# Replacements in a nanobody against glutaredoxin 4

The target is glutaredoxin 4 from Buchnera aphidicola subsp. Schizaphis graminum.

Target sequence: MNVIEKIERQIKDNIILIYMKGTPQSPSCGFSAQAVQALSICGEKFAYVDILENLDIRKELPRYANWPTFPQLWIKGELIGGCSIILEMLENGELKKIISNAVLNSK

Starting nanobody, numbered sequentially along its chain: QVQLAESGGGLVQPGGSLRLSCSASGGSSIPSSMGWYRQAPGKQRELVASIKQAGGGKTNYADSVKGRFTISRDNVEKRVYLEMNNLKPEDTAVYYCNAERLGVDYWGQGTQVTVSS

Co-folded model of the target and the binder:
């Protein structure tokens, strides 16, 4: 399975997915740490991919997503944004609303 | 809520060119798709061009505009552009910017394009 097919499966199969440096338990950079902390505050389960353990994805996802940086939050197969967008959405209440709606509409 | 604002419409002679621009504001997240639709008087609104965020920025064009129109997207500025070349009287319509996010469509107020001698 090529890397594009792997990415498309991951975003299809996981309602809430963050691509990040490191893991939620041990983030490897400040941007990933802040993003995953913001996501954790929203109170729903989420999947992750550690792009430091998945170098094929690290290389190809920026082009596939047309978004050059990590972390990347994906909800219901759509790119939501990176760290600064995630933090802005947390502050204005939009993040929890989108996450709650995505989980509710998938049950 | 995403708010869309179009600009760049106007009156142009057949064979001429225009560039439409659309800015998105309001919502923090990136739209999954942005594009342009048009509606001539008495007709249904129809897709002109769209560009996706993912899949390498895949584009889709109506057959009537292929080779003449080009869509592009700037995710940092949250803008979409439509470069229209070799315009024809049939292209006369109100052009609406569209953005899609999580299954919801957002629309601008429209900008008039008139191709007439």
């Amino acid at each position: 399975m090529n890397v594009i097919e792997k990415i498309e499966r991951q975003i299809k199969d996981n309602i809430i997915l963050i691509y990040m440096k490191g893991t939620p338990q041990s983030p490897s950079c400040g941007f990933s740490a802040q993003a995953v902390q913001a996501l954790s505050i929203c109170g729903e389960k989420f999947a992750y991919v550690d792009i430091l353990e998945n170098l094929d994805i690290r290389k190809e996802l920026p082009r596939y997503a047309n978004w050059p940086t990590f972390p990347q939050l994906w909800i219901k197969g759509e790119l939501i944004g990176g760290c600064s967008i995630i933090l802005e959405m947390l502050e204005n209440g939009e993040l929890k609303k989108i996450i709650s709606n995505a989980v509710l509409n998938s049950k | 809520q995403v708010q869309l604002a179009e600009s760049g419409g106007g009156l142009v002679q057949p064979g001429g060119s225009l560039r439409l621009s659309c800015s998105a504001s309001g919502g923090s997240s990136i739209p999954s798709s942005m594009g342009w639709y048009r509606q001539a008087p008495g007709k249904q609104r129809e897709l002109v061009a769209s560009i996706k965020q993912a899949g390498g920025g895949k584009t889709n064009y109506a057959d009537s505009v292929k080779g003449r129109f080009t869509i592009s997207r700037d995710n940092v500025e949250k803008r979409v552009y439509l470069e229209m070349n070799n315009l024809k009287p049939e292209d006369t319509a109100v052009y609406y910017c569209n953005a899609e996010r999580l299954g919801v469509d957002y629309w601008g107020q429209g900008t008039q394009v008139t191709v007439s001698s």

All structures and outcomes here are computed predictions, not experimental measurements.

1. What does the replacement Q53K do in the binder's CDR2? Predicted affinity falls sharply, and the starting design remains the reference. Gln53 hydrogen-bonds to the backbone of target Ala65 and Asn66 and rests against Leu79. The lysine variant cannot be placed reliably, perhaps because a charged amine substitutes poorly for the amide.

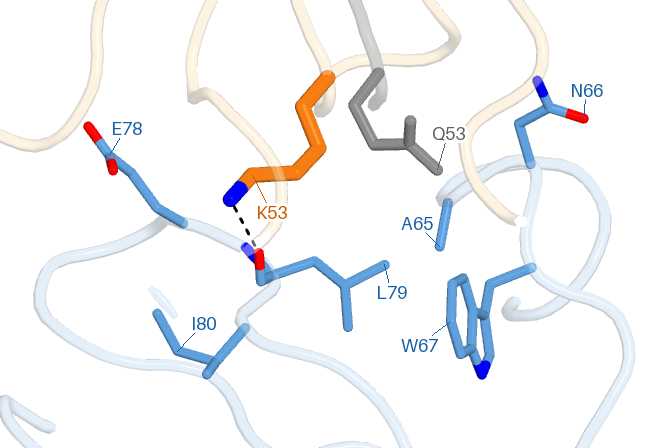
Q53K near target Ala65, Asn66 and Leu79, with the old side chain gray, the new one orange and target residues blue. In every panel, a dashed line is a polar contact in that particular model; the description keeps to bonds found in a majority of the models.

2. How does the design fare with R101S, L102F and G103L in CDR3? Together they are expected to reduce affinity. In the reference, Arg101 forms a salt bridge with target Glu94, Leu102 lies against target Glu78 and Ile98, and Gly103 grazes Glu78. The variant's binding mode is uncertain, and no single replacement can be blamed.

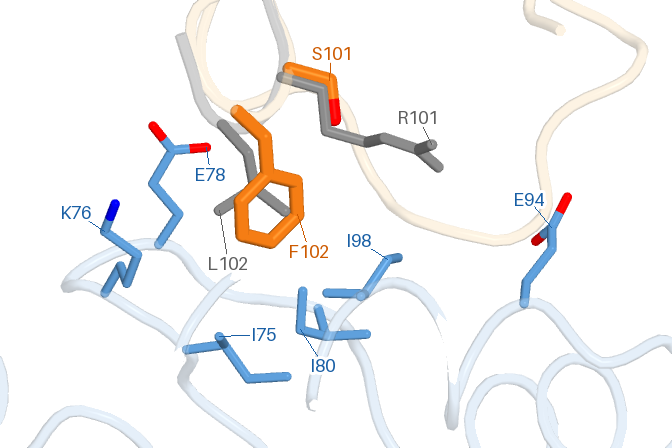
L102F and R101S with target Glu78, Glu94 and Ile98.

3. What about R101T alone? Predicted affinity holds about steady, so the reference stays. Thr101 makes no lasting contact and the bridge to target Glu94 disappears, while binder Ser28 loses target Glu88 and binder Ser29 loses target Ile80. These interactions seem dispensable, possibly because water competes well for the polar ones.

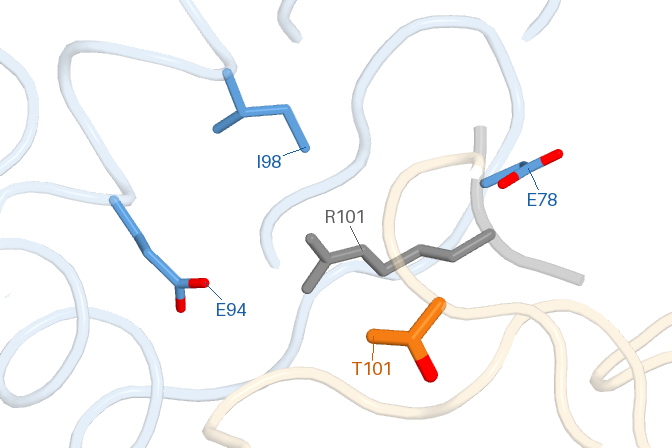
R101T beside target Glu78, Glu94 and Ile98.

4. What follows from G27N and S29E in CDR1, with G55T in CDR2? A large drop in affinity is predicted. Originally, Gly27 skims target Glu94, Ser29 sits against target Ile80 and Met89, and Gly55 shares a backbone hydrogen bond with target Tyr64. Glutamate may be unwelcome on a nonpolar patch near acidic residues, but there is no dependable model of this complex to confirm it.

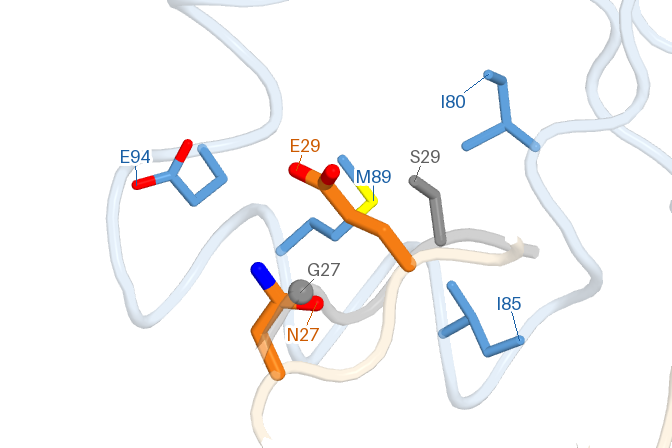
S29E and G27N near target Ile80, Met89 and Glu94.

5. Does moving a side-chain branch, through L102I in CDR3, matter? Affinity is expected to stay much the same, and leucine is retained. Ile102 keeps the hydrogen bond from its backbone to target Glu78, still presses against Glu78 and Ile98, and also reaches target Ile80. Either aliphatic shape appears to fit.

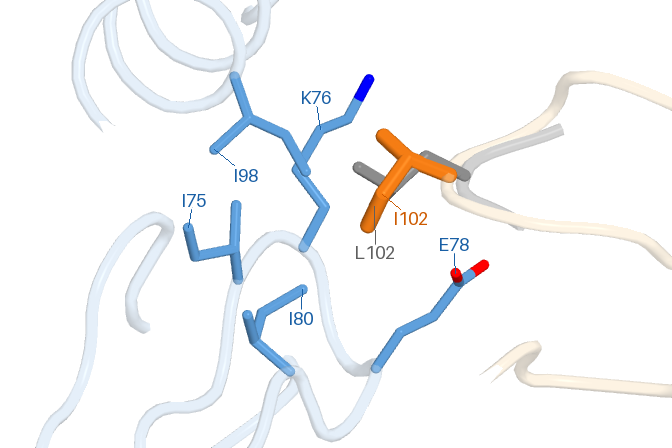
L102I among target Glu78, Ile80 and Ile98.

6. What happens with S28N in CDR1? Predicted affinity hardly moves, leaving the reference in place. Ser28 hydrogen-bonds to target Glu88, Asn92 and Glu94 and touches Met89, whereas Asn28 only brushes that surface. The serine's network apparently contributes less than its appearance suggests.

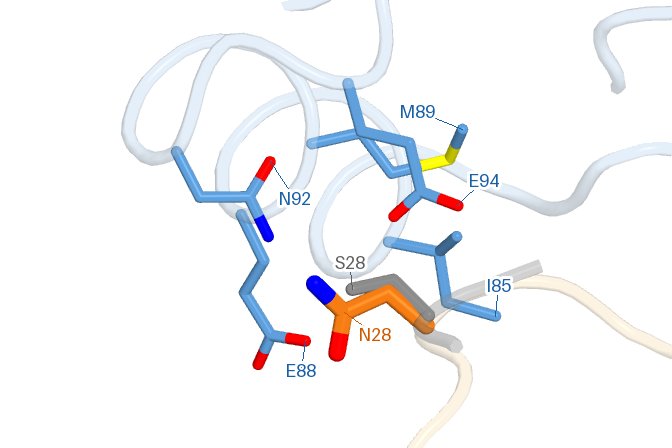
S28N facing target Glu88, Met89, Asn92 and Glu94.

7. What does G55A do in CDR2? It is expected to enhance affinity, and this design becomes the reference. Both residues make the same backbone hydrogen bond with target Tyr64, so the contacts do not explain the gain. Alanine is less flexible than glycine and may steady the loop.

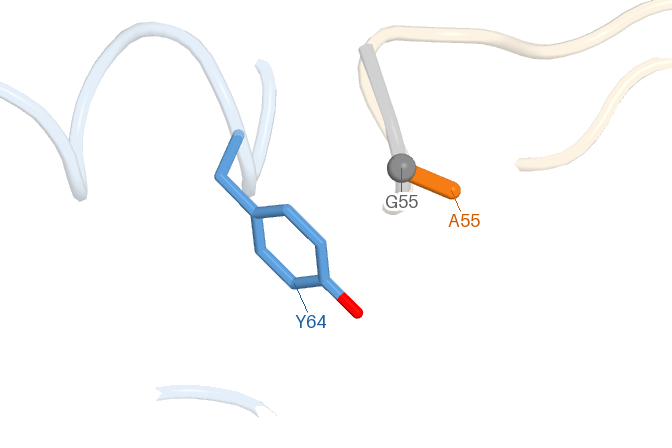
G55A next to target Tyr64.

8. How do S32D in CDR1 and L102H and G103D in CDR3 combine? Predicted affinity falls steeply. In the reference, Ser32 hydrogen-bonds to target Glu78, Gly103 lies at that residue's edge, and Leu102 nestles among target Ile75, Glu78, Ile80 and Ile98. The variant has no trustworthy placement. Plausibly, Glu78 repels the aspartates, and histidine suits the isoleucines poorly.

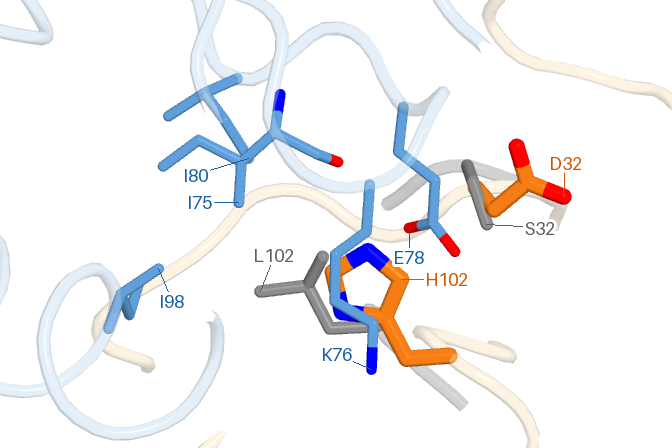
L102H and S32D, overlaid on the earlier design's pose, near target Ile75, Glu78, Ile80 and Ile98.

9. What comes of S28T, S29F and I30V in CDR1? Predicted affinity rises greatly, and all three enter the reference. Thr28 leans on target Glu88 without serine's hydrogen bonds, and Phe29 has no stable contact where serine met target Ile80 and Met89. Val30 touches target Trp67 and Ile80, whereas isoleucine touched Trp67 and Ile85 and made a backbone hydrogen bond with Ile80. Elsewhere, binder Ala55 now settles against target Tyr64. The loops may sit better overall, but the contacts do not clearly account for so large a gain or single out one replacement.

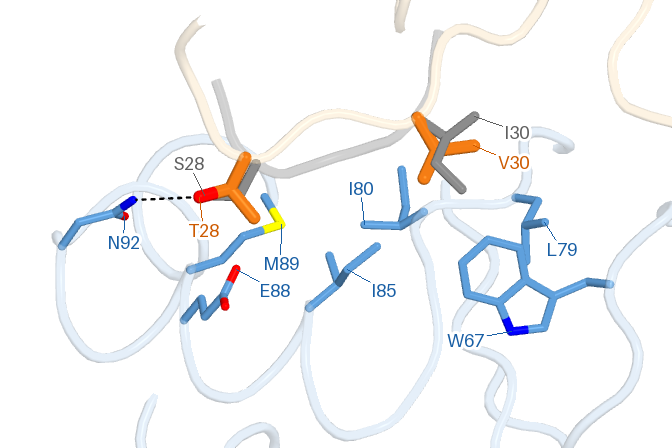
S28T and I30V with target Trp67, Ile80, Ile85 and Glu88.

10. What is the effect of G56Y in CDR2? Affinity is expected to rise, and Tyr56 joins the reference. Glycine offered only a backbone hydrogen bond to target Tyr64. Tyrosine keeps it, lies against target Ile4, Glu60, Arg63 and Tyr64, and hydrogen-bonds to Glu60. A broad ring with a polar tip probably suits this mix of nonpolar and charged groups.

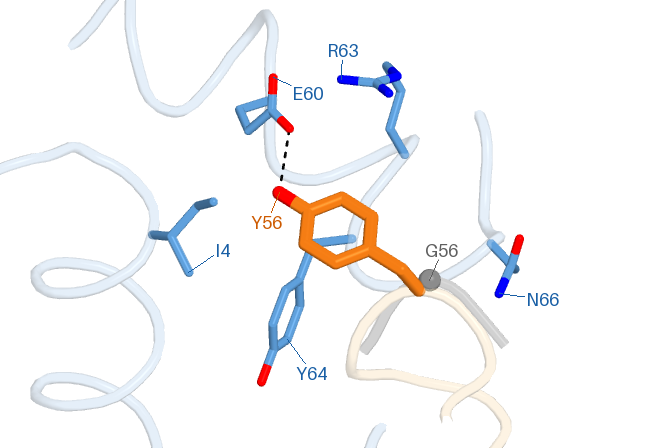
G56Y among target Ile4, Glu60, Arg63 and Tyr64.

11. Where do Y56R and G57M in CDR2, with R101A in CDR3, lead? They are expected to reduce affinity greatly. The binder gives up the Tyr56 ring and the bridge to target Glu94, and adds bulk where Gly57 skimmed target Asn66. The new complex cannot be modelled with confidence. Since losing Arg101 was tolerated in round 3, the CDR2 replacements are the likelier cause.

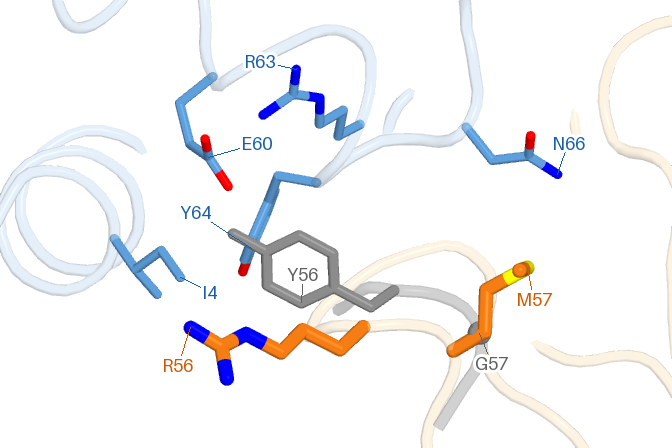
Y56R and G57M near target Glu60, Arg63, Tyr64 and Asn66.

12. And R101Q by itself? Predicted affinity is essentially unchanged, so Arg101 stays. Gln101 loses the salt bridge to target Glu94 and only grazes Glu78, while binder Phe29 gains contact with target Ile80 and Met89. Again the bridge looks optional, although the new contacts may offset its loss.

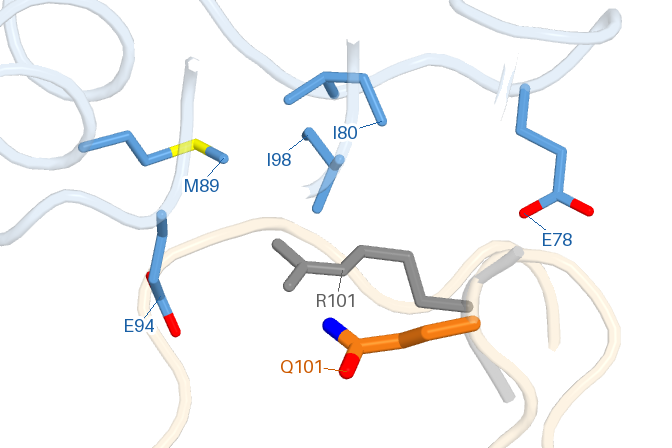
R101Q with target Glu78, Ile80, Met89 and Glu94.

13. What results from Q53H and Y56E in CDR2, plus R101M? Predicted affinity falls far below that of the reference. His53 preserves the hydrogen bonds to the backbone of target Ala65 and Asn66, and Met101 trades the salt bridge for contact with target Ile80. Glu56, however, keeps only a faint touch on target Tyr64, and binder Ala54 shifts from Tyr64 to Ala65. Losing the tyrosine's broad contact is a likely contributor.

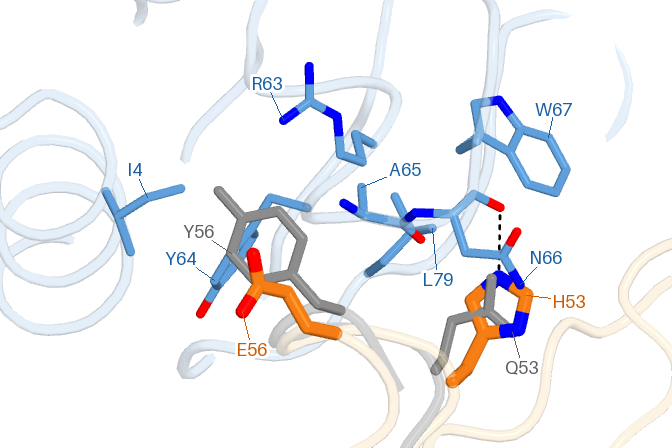
Q53H and Y56E beside target Arg63, Tyr64, Ala65 and Asn66.

14. What if each loop receives a ring, through T28Y, Q53H and L102Y? A large loss of affinity is expected. Tyr28 still meets target Glu88. His53 still bonds to the target backbone, though glutamine's own backbone bond to Asn66 is gone. Tyr102 keeps target Ile80 and Ile98 but leans on Lys76 and Ala102 in place of Ile75 and Glu78, and binder Arg101 loses its salt bridge. Tyrosine may displace CDR3, but histidine could share the blame.

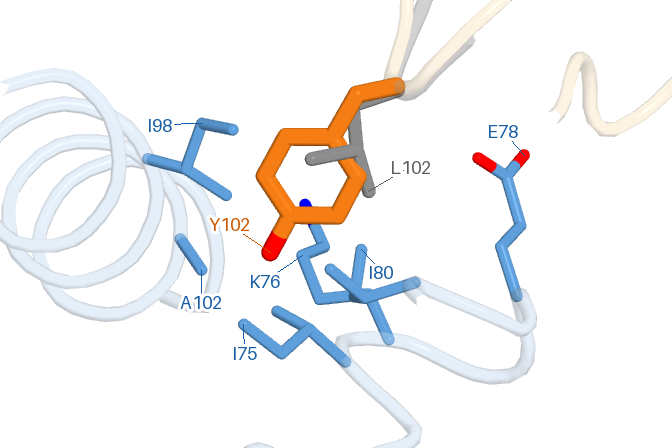
L102Y among target Ile75, Lys76, Ile80, Ile98 and Ala102.

15. How does the reference respond to V30I, Y56E and L102F, again one per loop? Its predicted affinity drops sharply. Ile30 exchanges target Ile80 for Ile85, while Phe102 keeps leucine's contacts. Glu56 forms a salt bridge with target Arg63 but puts a negative charge beside Glu60, the tyrosine's former partner. Binder Ser32 loses its hydrogen bond to target Glu78, Gln53 its backbone bond to target Asn66, and Ala55 its packing against target Tyr64. Repulsion and the missing ring may outweigh the new bridge.

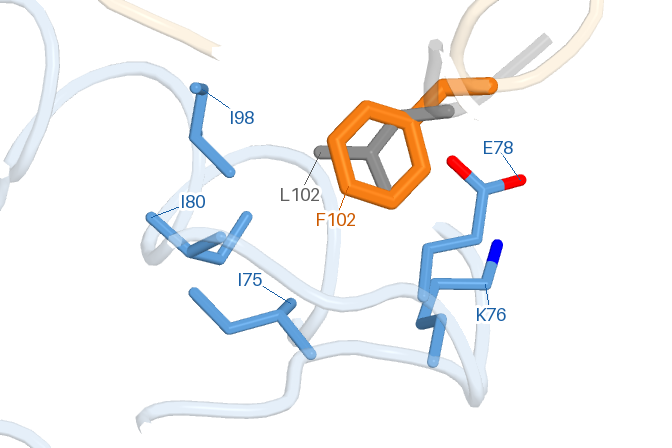
L102F among target Ile75, Glu78, Ile80 and Ile98.

16. What does L102S do in CDR3? It is expected to reduce affinity. Serine keeps the backbone bond to target Glu78 and adds a side-chain hydrogen bond, but abandons target Ile75, Ile80 and Ile98. Binder Glu100 also comes close to the like-charged Glu78, and binder Arg101 loses its bridge. The extra hydrogen bond seems a poor exchange for nonpolar contact.

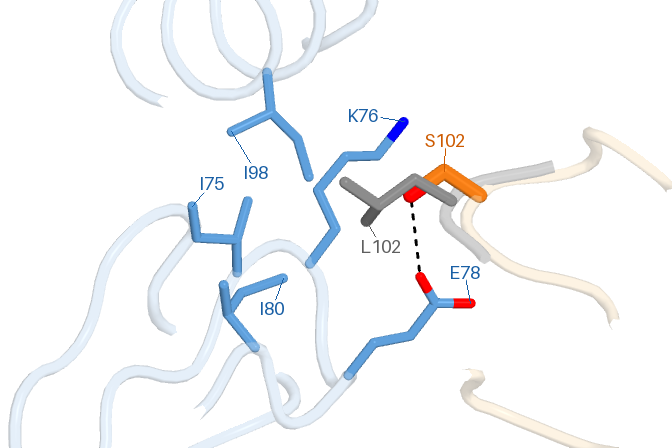
L102S near target Ile75, Glu78, Ile80 and Ile98.

The best design overall is the reference from round 10, carrying S28T, S29F, I30V, G55A and G56Y. Its predicted affinity is far above that of the start, and its interface is modelled with confidence.

Final sequence: QVQLAESGGGLVQPGGSLRLSCSASGGTFVPSSMGWYRQAPGKQRELVASIKQAAYGKTNYADSVKGRFTISRDNVEKRVYLEMNNLKPEDTAVYYCNAERLGVDYWGQGTQVTVSS

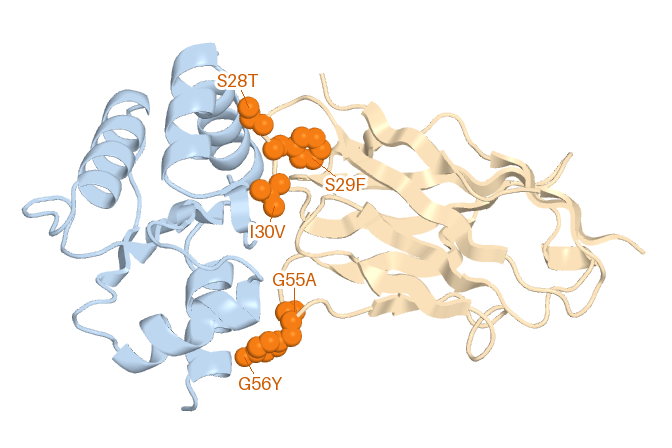
The final complex, with the target pale blue, the binder pale orange and side chains that differ from the start as orange spheres.

The predictions favor a CDR2 that follows the target backbone from Tyr64 to Asn66, with glutamine at binder position 53, alanine at 55 and tyrosine at 56 covering target Ile4, Glu60, Arg63 and Tyr64. In CDR1 they favor Thr28, Phe29 and Val30 as a set, with Ser32 bonding to target Glu78. In CDR3 they favor leucine or isoleucine at 102 against the target's isoleucine cluster, while the Arg101 salt bridge appears optional. They disfavor lysine at 53 and serine at 102. Less certainly, because these came only in combinations, they also disfavor charged residues at 56, histidine at 53, rings at 102, and acidic side chains at 29 or near target Glu78.